Side-chain changes in a minibinder against a VOC family protein

The target was a VOC family protein from Pseudomonadota.

Target sequence: MLDHVGIHTNQLPLMKGFYENALAPLGYEKIYEHEDGAGFGQNGEISLWIVSTGATGRGINIALQSEDRVGVVRFYNAAMAEGATSSGGPALRPQFHPDFFAAFVIDPDGNNLSAICRSPE

Starting binder sequence: MSLYRKLQRKALRLRELAKQVSSPEVKREISDLRRQVLGAMHKVAIAKEAAIRVANGNAVLSPKEIDAMRDVLRLKRENGQDSSALERILRAQ

Folding the sequences together gives this model.
């Protein structure tokens, strides 16, 4: 079982804002804030840390579950508004599963980030 | 149980305890304790990412990264956790 995911960055303010806004539609909140990092999670439990260590990410791929398809659409729109690069807009991808609805973006440090909903709606 | 998971469970228990208390002053005290625990989790995250950078190359660690590793080393020793990897990294600095 995963303790948490850590992302280190040399552009901390940009990455904090990006993740705060992009993950909010998926039920994430910023649980801990510091000048050197931020912790995000659900229900008071931090599962994602953004830390300032002077290095950029190296091709991390993060896929997050969305409760519904609206959450996937809102995730994509929020990420794009915060400067993401699209790698695939919200759409069904039935080649993976009949109800697989997902969006794929690239964060400001070049990491892959996606939201996936497997519900019929 | 890992140090991170012990700290996370403590932070969650403090969050739940604060919900059960009516005194604003006691709620603030519990909130302050929870923030201290979350701060320790932050140090663990910094130390873990710094250790990964060292393992992937000959990274020069910043004073803040070294301080975080020393804090985590102290916490690991206090909790009877294996600290040998951190000791090795810090010795090489």
């Amino acid at each position: 079982m995963l303790d948490h995911v850590g992302i280190h960055t040399n552009q901390l303010p940009l990455m904090k804002g990006f993740y705060e806004n992009a993950l909010a539609p998926l039920g994430y909140e910023k649980i801990y804030e510091h000048e050197d990092g931020a912790g995000f999670g659900q229900n008071g439990e931090i599962s994602l840390w953004i830390v300032s260590t002077g290095a950029t990410g190296r091709g991390i791929n993060i896929a997050l579950q969305s409760e519904d398809r609206v959450g996937v659409v809102r995730f994509y729109n929020a990420a794009m508004a915060e400067g993401a690069t699209s790698s695939g807009g919200p759409a069904l991808r039935p080649q993976f599963h009949p109800d697989f609805f997902a969006a794929f973006v690239i964060d400001p440090d070049g990491n892959n980030l996606s939201a996936i909903c497997r519900s019929p709606e | 149980m890992s140090l991170y998971r012990k700290l996370q469970r403590k932070a969650l228990r403090l969050r739940e305890l604060a919900k059960q208390v009516s005194s604003p002053e006691v709620k603030r005290e519990i909130s302050d304790l929870r923030r201290q625990v979350l701060g320790a989790m932050h140090k663990v995250a910094i130390a873990k990412e710094a250790a990964i950078r060292v393992a992937n190359g000959n990274a020069v660690l910043s004073p803040k990264e070294i301080d975080a590793m020393r804090d985590v080393l102290r916490l690991k020793r206090e909790n009877g956790q294996d600290s040998s990897a951190l000791e090795r990294i810090l010795r090489a600095q």

All structures and binding effects described here were predicted from computer models, and none was measured.

The first mutant changed the binder's Y to F at position 4 and E to A at position 65, and gave a predicted loss. In helix 1, Y4 had rested against target D3, H4 and W49, hydrogen bonding to W49 and the backbone of I46. In helix 3, E65 had touched target T53. The mutant could not be placed reliably on the target. Removing the tyrosine hydroxyl may have cost hydrogen bonding, but neither change was tested alone.

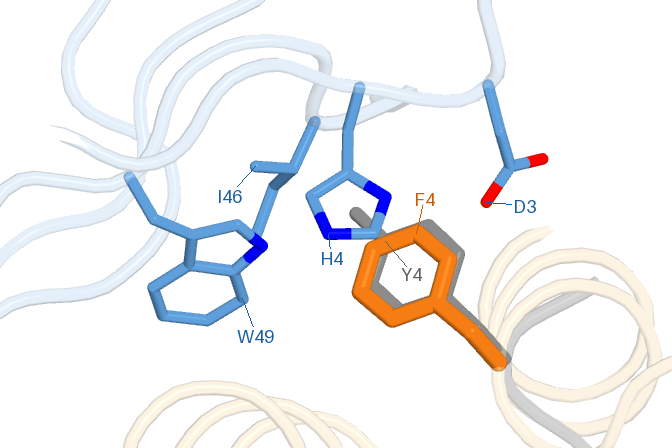
Y to F at binder position 4 near target D3, H4, I46 and W49, with the old side chain gray, the new one orange and target residues blue. Each close-up shows one of several predicted models, with close polar atoms joined by dashes; only those that persist from model to model count as bonds in the text.

The next mutant, with Y to H at position 4 and I to L at position 46, outperformed the starting design in silico. The binder's new H4 hydrogen bonded to target D3, H4 and W49, giving up the bond to the I46 backbone. Histidine can both donate and accept hydrogen bonds, which may suit this partly polar site. In helix 2, L46 kept the contact with target V51. Elsewhere, binder H42 gained a hydrogen bond to the backbone of target D36 and contact with G37, while binder R5 lost its packing against target D3. Both changes were carried forward as the best design so far, their separate shares unknown.

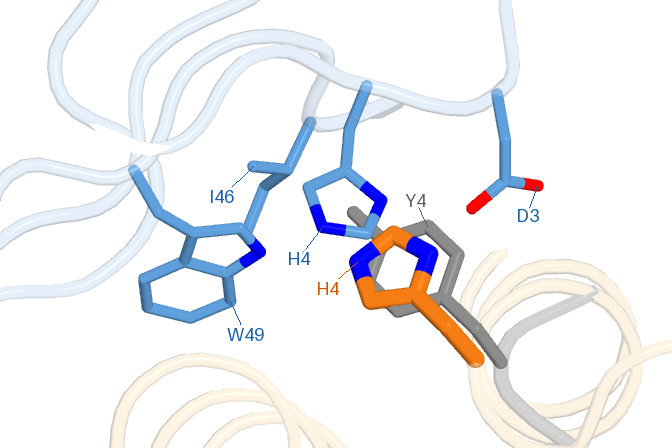
Y to H at binder position 4, with target D3, H4, I46 and W49.

Changing Q to M at position 8 and I to N at position 52 produced a large predicted loss. Binder Q8 had lain against target E45 and I46 and hydrogen bonded to the I46 backbone, whereas I52 only grazed target R58. No dependable complex emerged. Methionine lacks glutamine's amide, so the missing backbone bond was one possible cause.

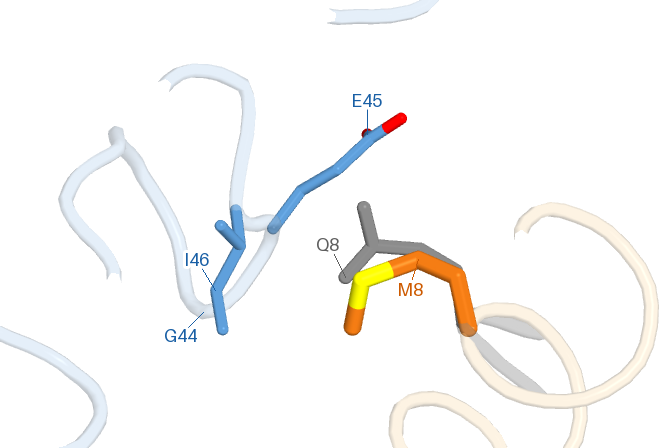
Q to M at binder position 8, with target G44, E45 and I46.

With R to H at position 15 and E to D at position 49, predicted binding was weaker. Binder R15 had reached target G44 and the backbone of N43. Binder E49 had sat over the target's strand residues G6, H8 and V51, hydrogen bonding to H8. Both replacements were shorter and might have fallen short of these partners, although the model was too uncertain to show this.

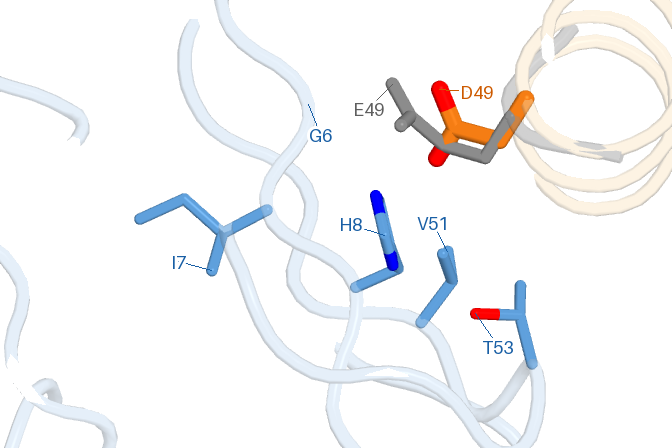
E to D at binder position 49, with target G6, H8 and V51.

A mutant carrying Q to N at position 8 and E to M at position 65 underperformed the best design so far in silico. Its position on the target was unresolved. Asparagine kept the amide of binder Q8 but drew it back by one carbon, perhaps out of reach of the target's I46 backbone. Binder E65 had been only marginally in contact with target T53, though its replacement could also have mattered.

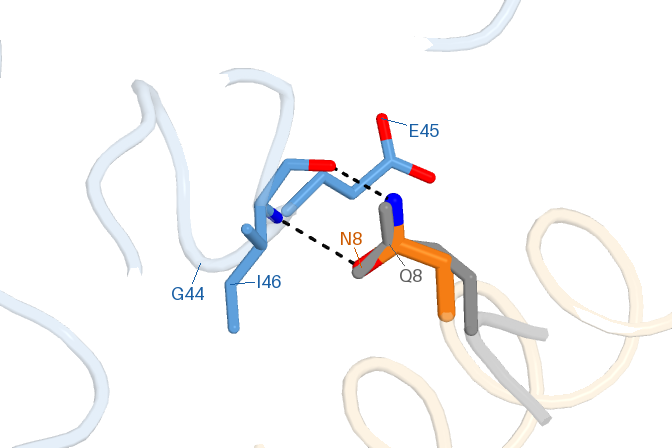
Q to N at binder position 8, with target G44, E45 and I46.

For G to M at position 39 with E to Q at position 49, predicted binding was much weaker. Binder G39, in helix 2, had just brushed target Y32, and methionine added considerable bulk there. Glutamine removed the charge from the binder side chain that bonded to target H8. Without a trustworthy model of the complex, the two effects could not be separated.

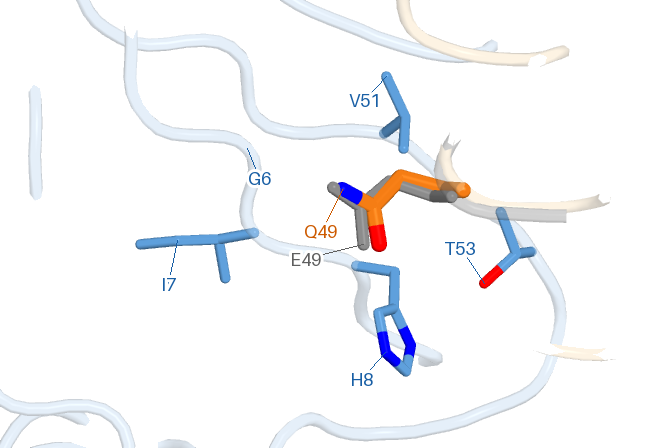
E to Q at binder position 49, with target G6, H8 and V51.

The single change of G to P at position 39 resulted in a predicted loss. Proline made fuller contact with target Y32 than glycine had, and binder K48 gained a hydrogen bond to target H4. These added contacts did not explain the outcome. Proline cannot donate a backbone hydrogen bond, so it may have strained the middle of helix 2.

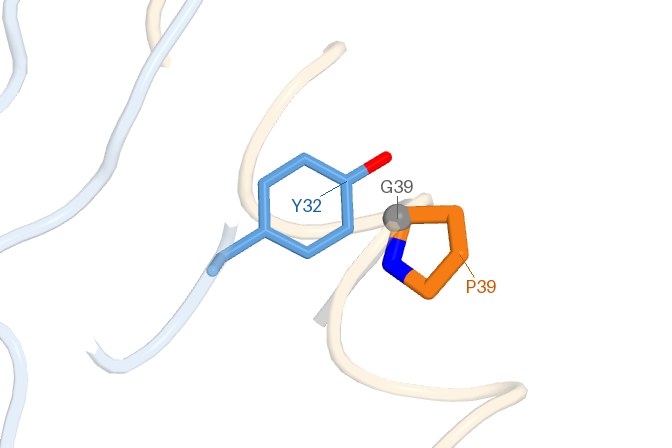
G to P at binder position 39, with target Y32.

Combining H to Q at position 4 with H to E at position 42 led to a large predicted loss. The binder's H4 had bonded to target D3, H4 and W49, and its H42 had nestled among target Y32, H34, D36, G37 and W49. The mutant had no reliable placement. Both sites lost a ring, and glutamate would have brought a negative charge near target D36, a plausible source of repulsion.

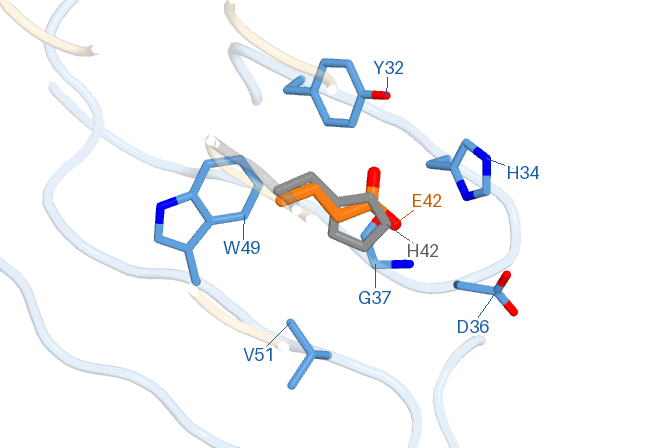
H to E at binder position 42, laid onto the earlier design's pose, with target Y32, H34, D36 and W49.

Tested alone, E to Q at position 49 weakened predicted binding. Binder Q49 still covered target G6, H8 and V51, but it hydrogen bonded to the backbone of G6 instead of to H8. Since the two side chains are nearly the same size, this suggested that the carboxylate and its pairing with the target histidine mattered beyond simply filling the space.

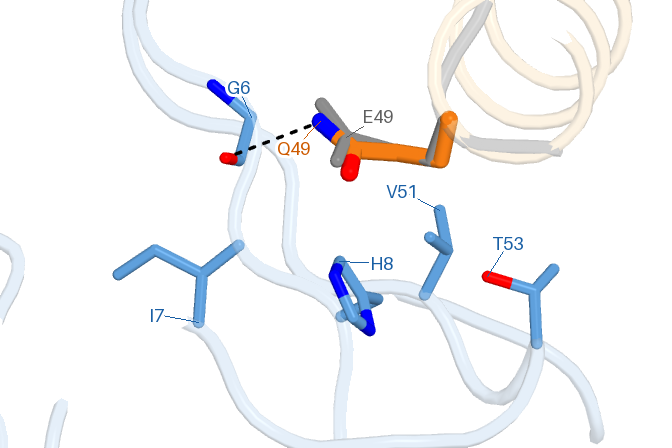
E to Q at binder position 49, with target G6, H8 and V51.

The mutant with H to V at position 42 and I to E at position 52 underperformed in silico. Small, branched valine probably could not span the target surface between Y32, H34 and W49 as the histidine ring had. Glutamate at binder position 52 might have paired with nearby target R58, but the complex was too poorly defined to show any such contact.

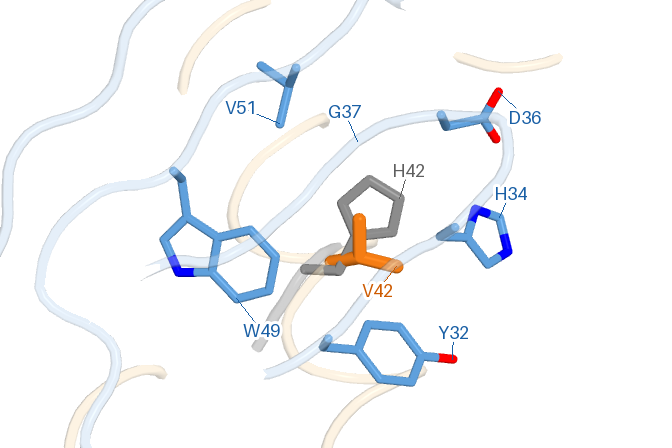
H to V at binder position 42, with target Y32, H34, D36 and W49.

Changing L to T at position 38 and R to T at position 53 made predicted binding far weaker. Binder L38, in helix 2, had leaned on target I31 and Y32, while binder R53 by now had only a glancing contact with target T53. The bound arrangement was uncertain. Threonine is shorter and more polar than leucine and less suited to helices, so it may have been a poor match for that hydrophobic patch.

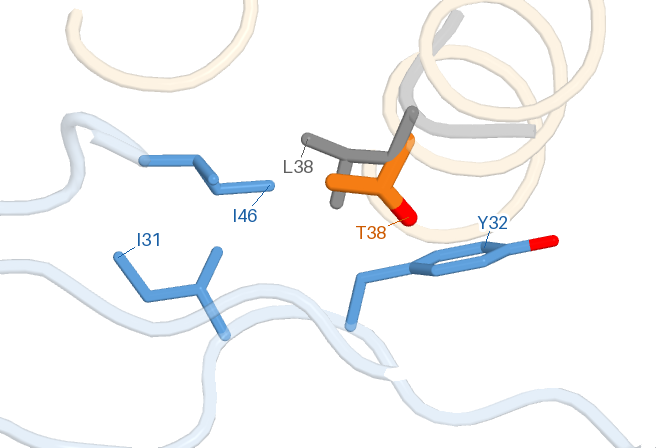
L to T at binder position 38, with target I31, Y32 and I46.

R to N at position 5, together with E to H at position 49, showed a large predicted loss. Binder R5 had formed a salt bridge with target D3, and binder E49 a hydrogen bond with target H8. No credible complex was obtained. Asparagine could not supply the salt bridge and histidine lacked the carboxylate, so either change may have contributed.

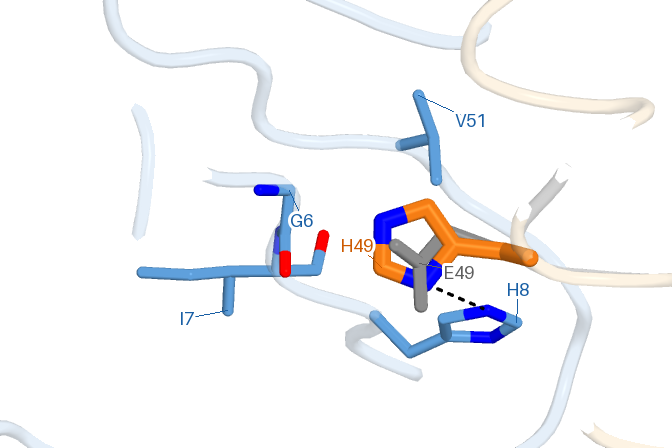
E to H at binder position 49, with target G6, H8 and V51.

With R to P at position 35 and R to K at position 53, predicted binding was stronger. Where binder R53 had only skimmed target T53, K53 hydrogen bonded to its backbone and lay against both T53 and A55. Binder P35 gave up the arginine's hydrogen bond to the backbone of target E33 and most of its contact with Y32. Binder H42 also lost its bond to the target's D36 backbone. The slimmer lysine's fit against the target loop may have outweighed these losses, but neither change was isolated. Both were kept in the new best design so far.

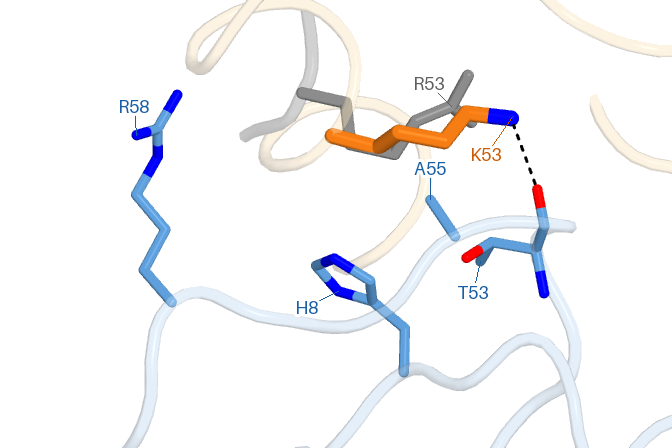
R to K at binder position 53, with target H8, T53, A55 and R58.

The pair L to V at position 38 and A to L at position 50 underperformed the best design so far by a wide margin in silico. Its placement could not be trusted. Valine would have shortened the binder's reach toward target I31 and Y32. Leucine added bulk where binder A50 had only just met target T53, and crowding there was another possible cause.

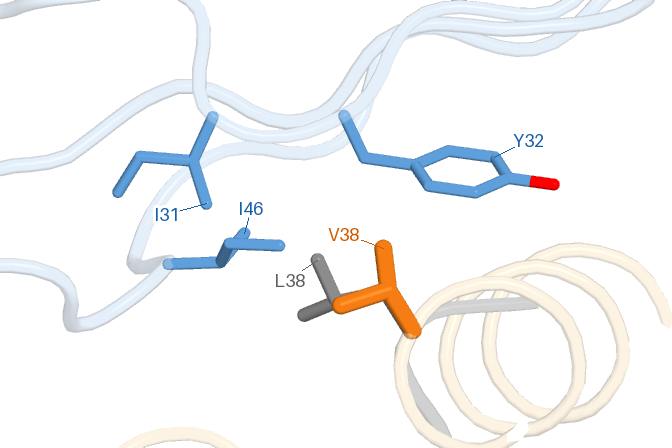
L to V at binder position 38, laid onto the earlier design's pose, with target I31, Y32 and I46.

On its own, L to Y at position 12 gave a predicted loss. Binder L12, in helix 1, had fitted against target G44 and E45, where a loop runs into a strand. Tyrosine made only faint contact with N43 and E45. Its larger, rigid ring apparently could not settle where leucine had.

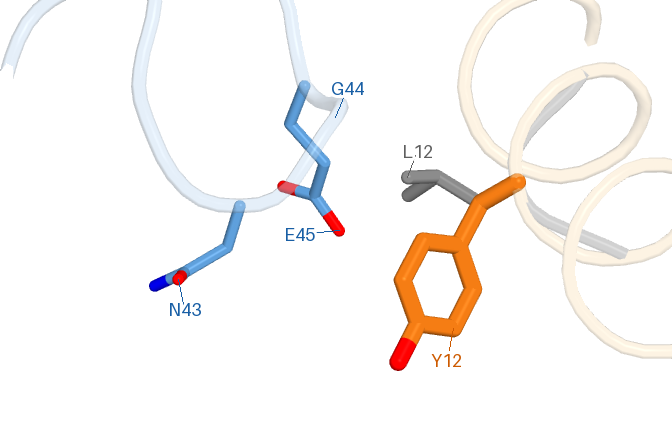
L to Y at binder position 12, with target N43, G44 and E45.

Predicted binding was much weaker with R to S at position 15 and E to Q at position 49, and the model gave no dependable complex. Serine was probably too short to keep binder R15's contact with target G44. The change at position 49 had already cost the bond to target H8 when tested in an earlier design, and the deeper loss here suggested that R15 contributed too.

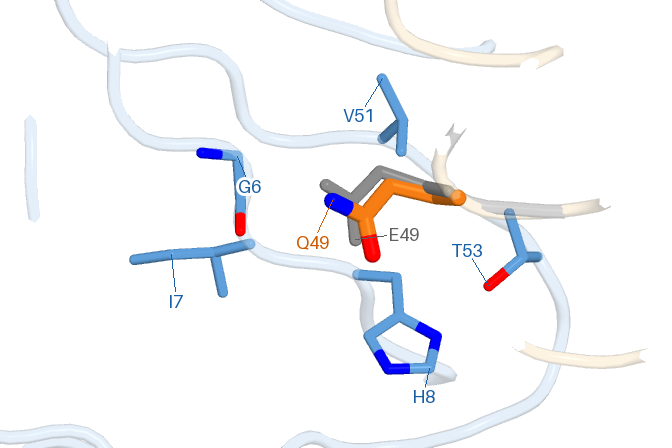
E to Q at binder position 49, with target G6, H8 and V51.

A mutant with L to M at position 12 and L to F at position 38 had a large predicted loss. Binder M12 retained the contacts with target G44 and E45, and binder F38 kept target I31 and Y32 while adding I46. The contacts therefore did not account for the result. A bulkier ring may have fitted awkwardly, or flexible methionine may have been less favorable than leucine.

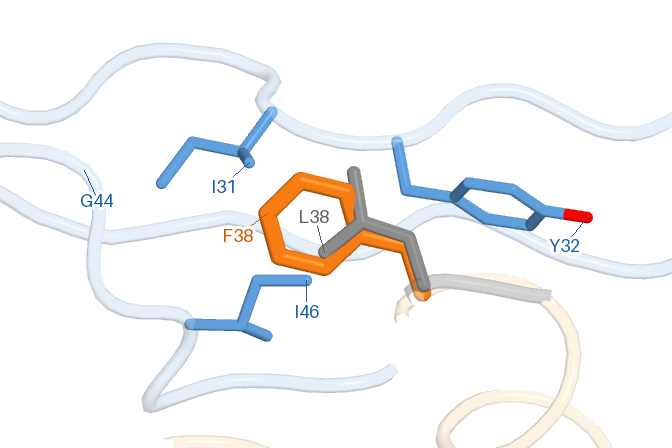
L to F at binder position 38, with target I31, Y32, G44 and I46.

L to M at position 12 with A to G at position 45 also underperformed heavily in silico, and the binder's location was unresolved. Binder L12 had contacted target G44 and E45, and A45 had touched target W49. Glycine removed that methyl group and may have loosened helix 2. Methionine was present in both this mutant and the previous one, so it could not be ruled out.

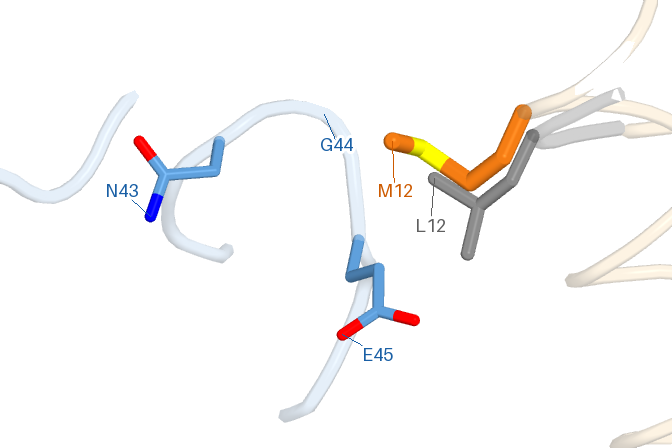
L to M at binder position 12, with target N43, G44 and E45.

The single change of H to F at position 42 gave a predicted gain and was kept. Binder H42 had touched target Y32, H34, D36 and W49. Phenylalanine retained these contacts and extended them to G37 and V51. A larger, nonpolar ring likely filled this aromatic-rich surface better, and the histidine had no remaining hydrogen bond to the target to lose.

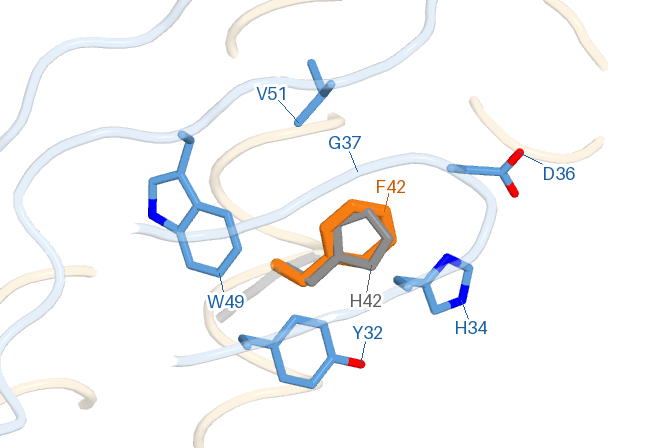
H to F at binder position 42, with target Y32, H34, D36, G37, W49 and V51.

This mutant was the best design overall, with a confidently modelled interface and far stronger predicted binding than the start. It carried Y to H at position 4, R to P at 35, H to F at 42, I to L at 46 and R to K at 53.

Final binder sequence: MSLHRKLQRKALRLRELAKQVSSPEVKREISDLRPQVLGAMFKVALAKEAAIKVANGNAVLSPKEIDAMRDVLRLKRENGQDSSALERILRAQ

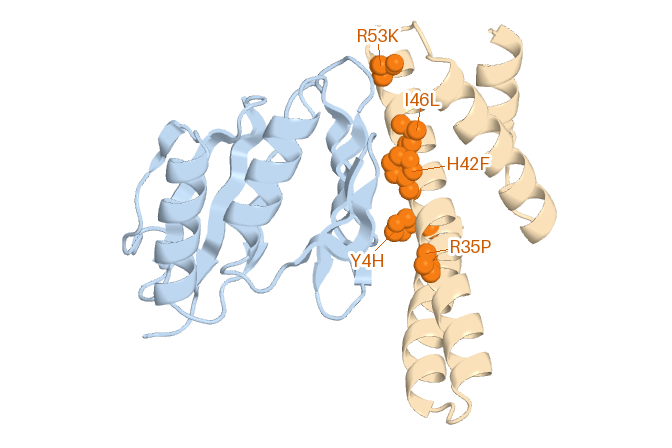
The final complex, with the target pale blue, the binder pale orange and side chains that differ from the start as orange spheres.

For this target, the predictions favored a hydrophobic face on binder helix 2 laid against the target's strands. The clearest preferences, each from a single change, were phenylalanine at binder position 42 among target Y32, H34, W49 and V51, glutamate at 49 beside target H8, and leucine at 12 against target G44 and E45. Binder L38 on target I31 and Y32, M41 and A45 on W49, and L46 on V51 completed the hydrophobic face.

Around it, the predictions favored polar side chains able to reach the target's loops and backbone: binder H4 to target D3, H4 and W49, Q8 to I46, R15 to N43, and K53 to T53. The evidence for these came from paired changes and was less certain. Binder K64 formed salt bridges with target E35 and D36 in both the starting and final models but was never varied.

The predictions argued against proline at binder position 39, tyrosine at 12 and loss of the carboxylate at 49. More tentatively, they disfavored smaller or bulkier replacements for leucine at 38, small or acidic residues at 42, glycine at 45, and shorter side chains at 8, 15 and 49.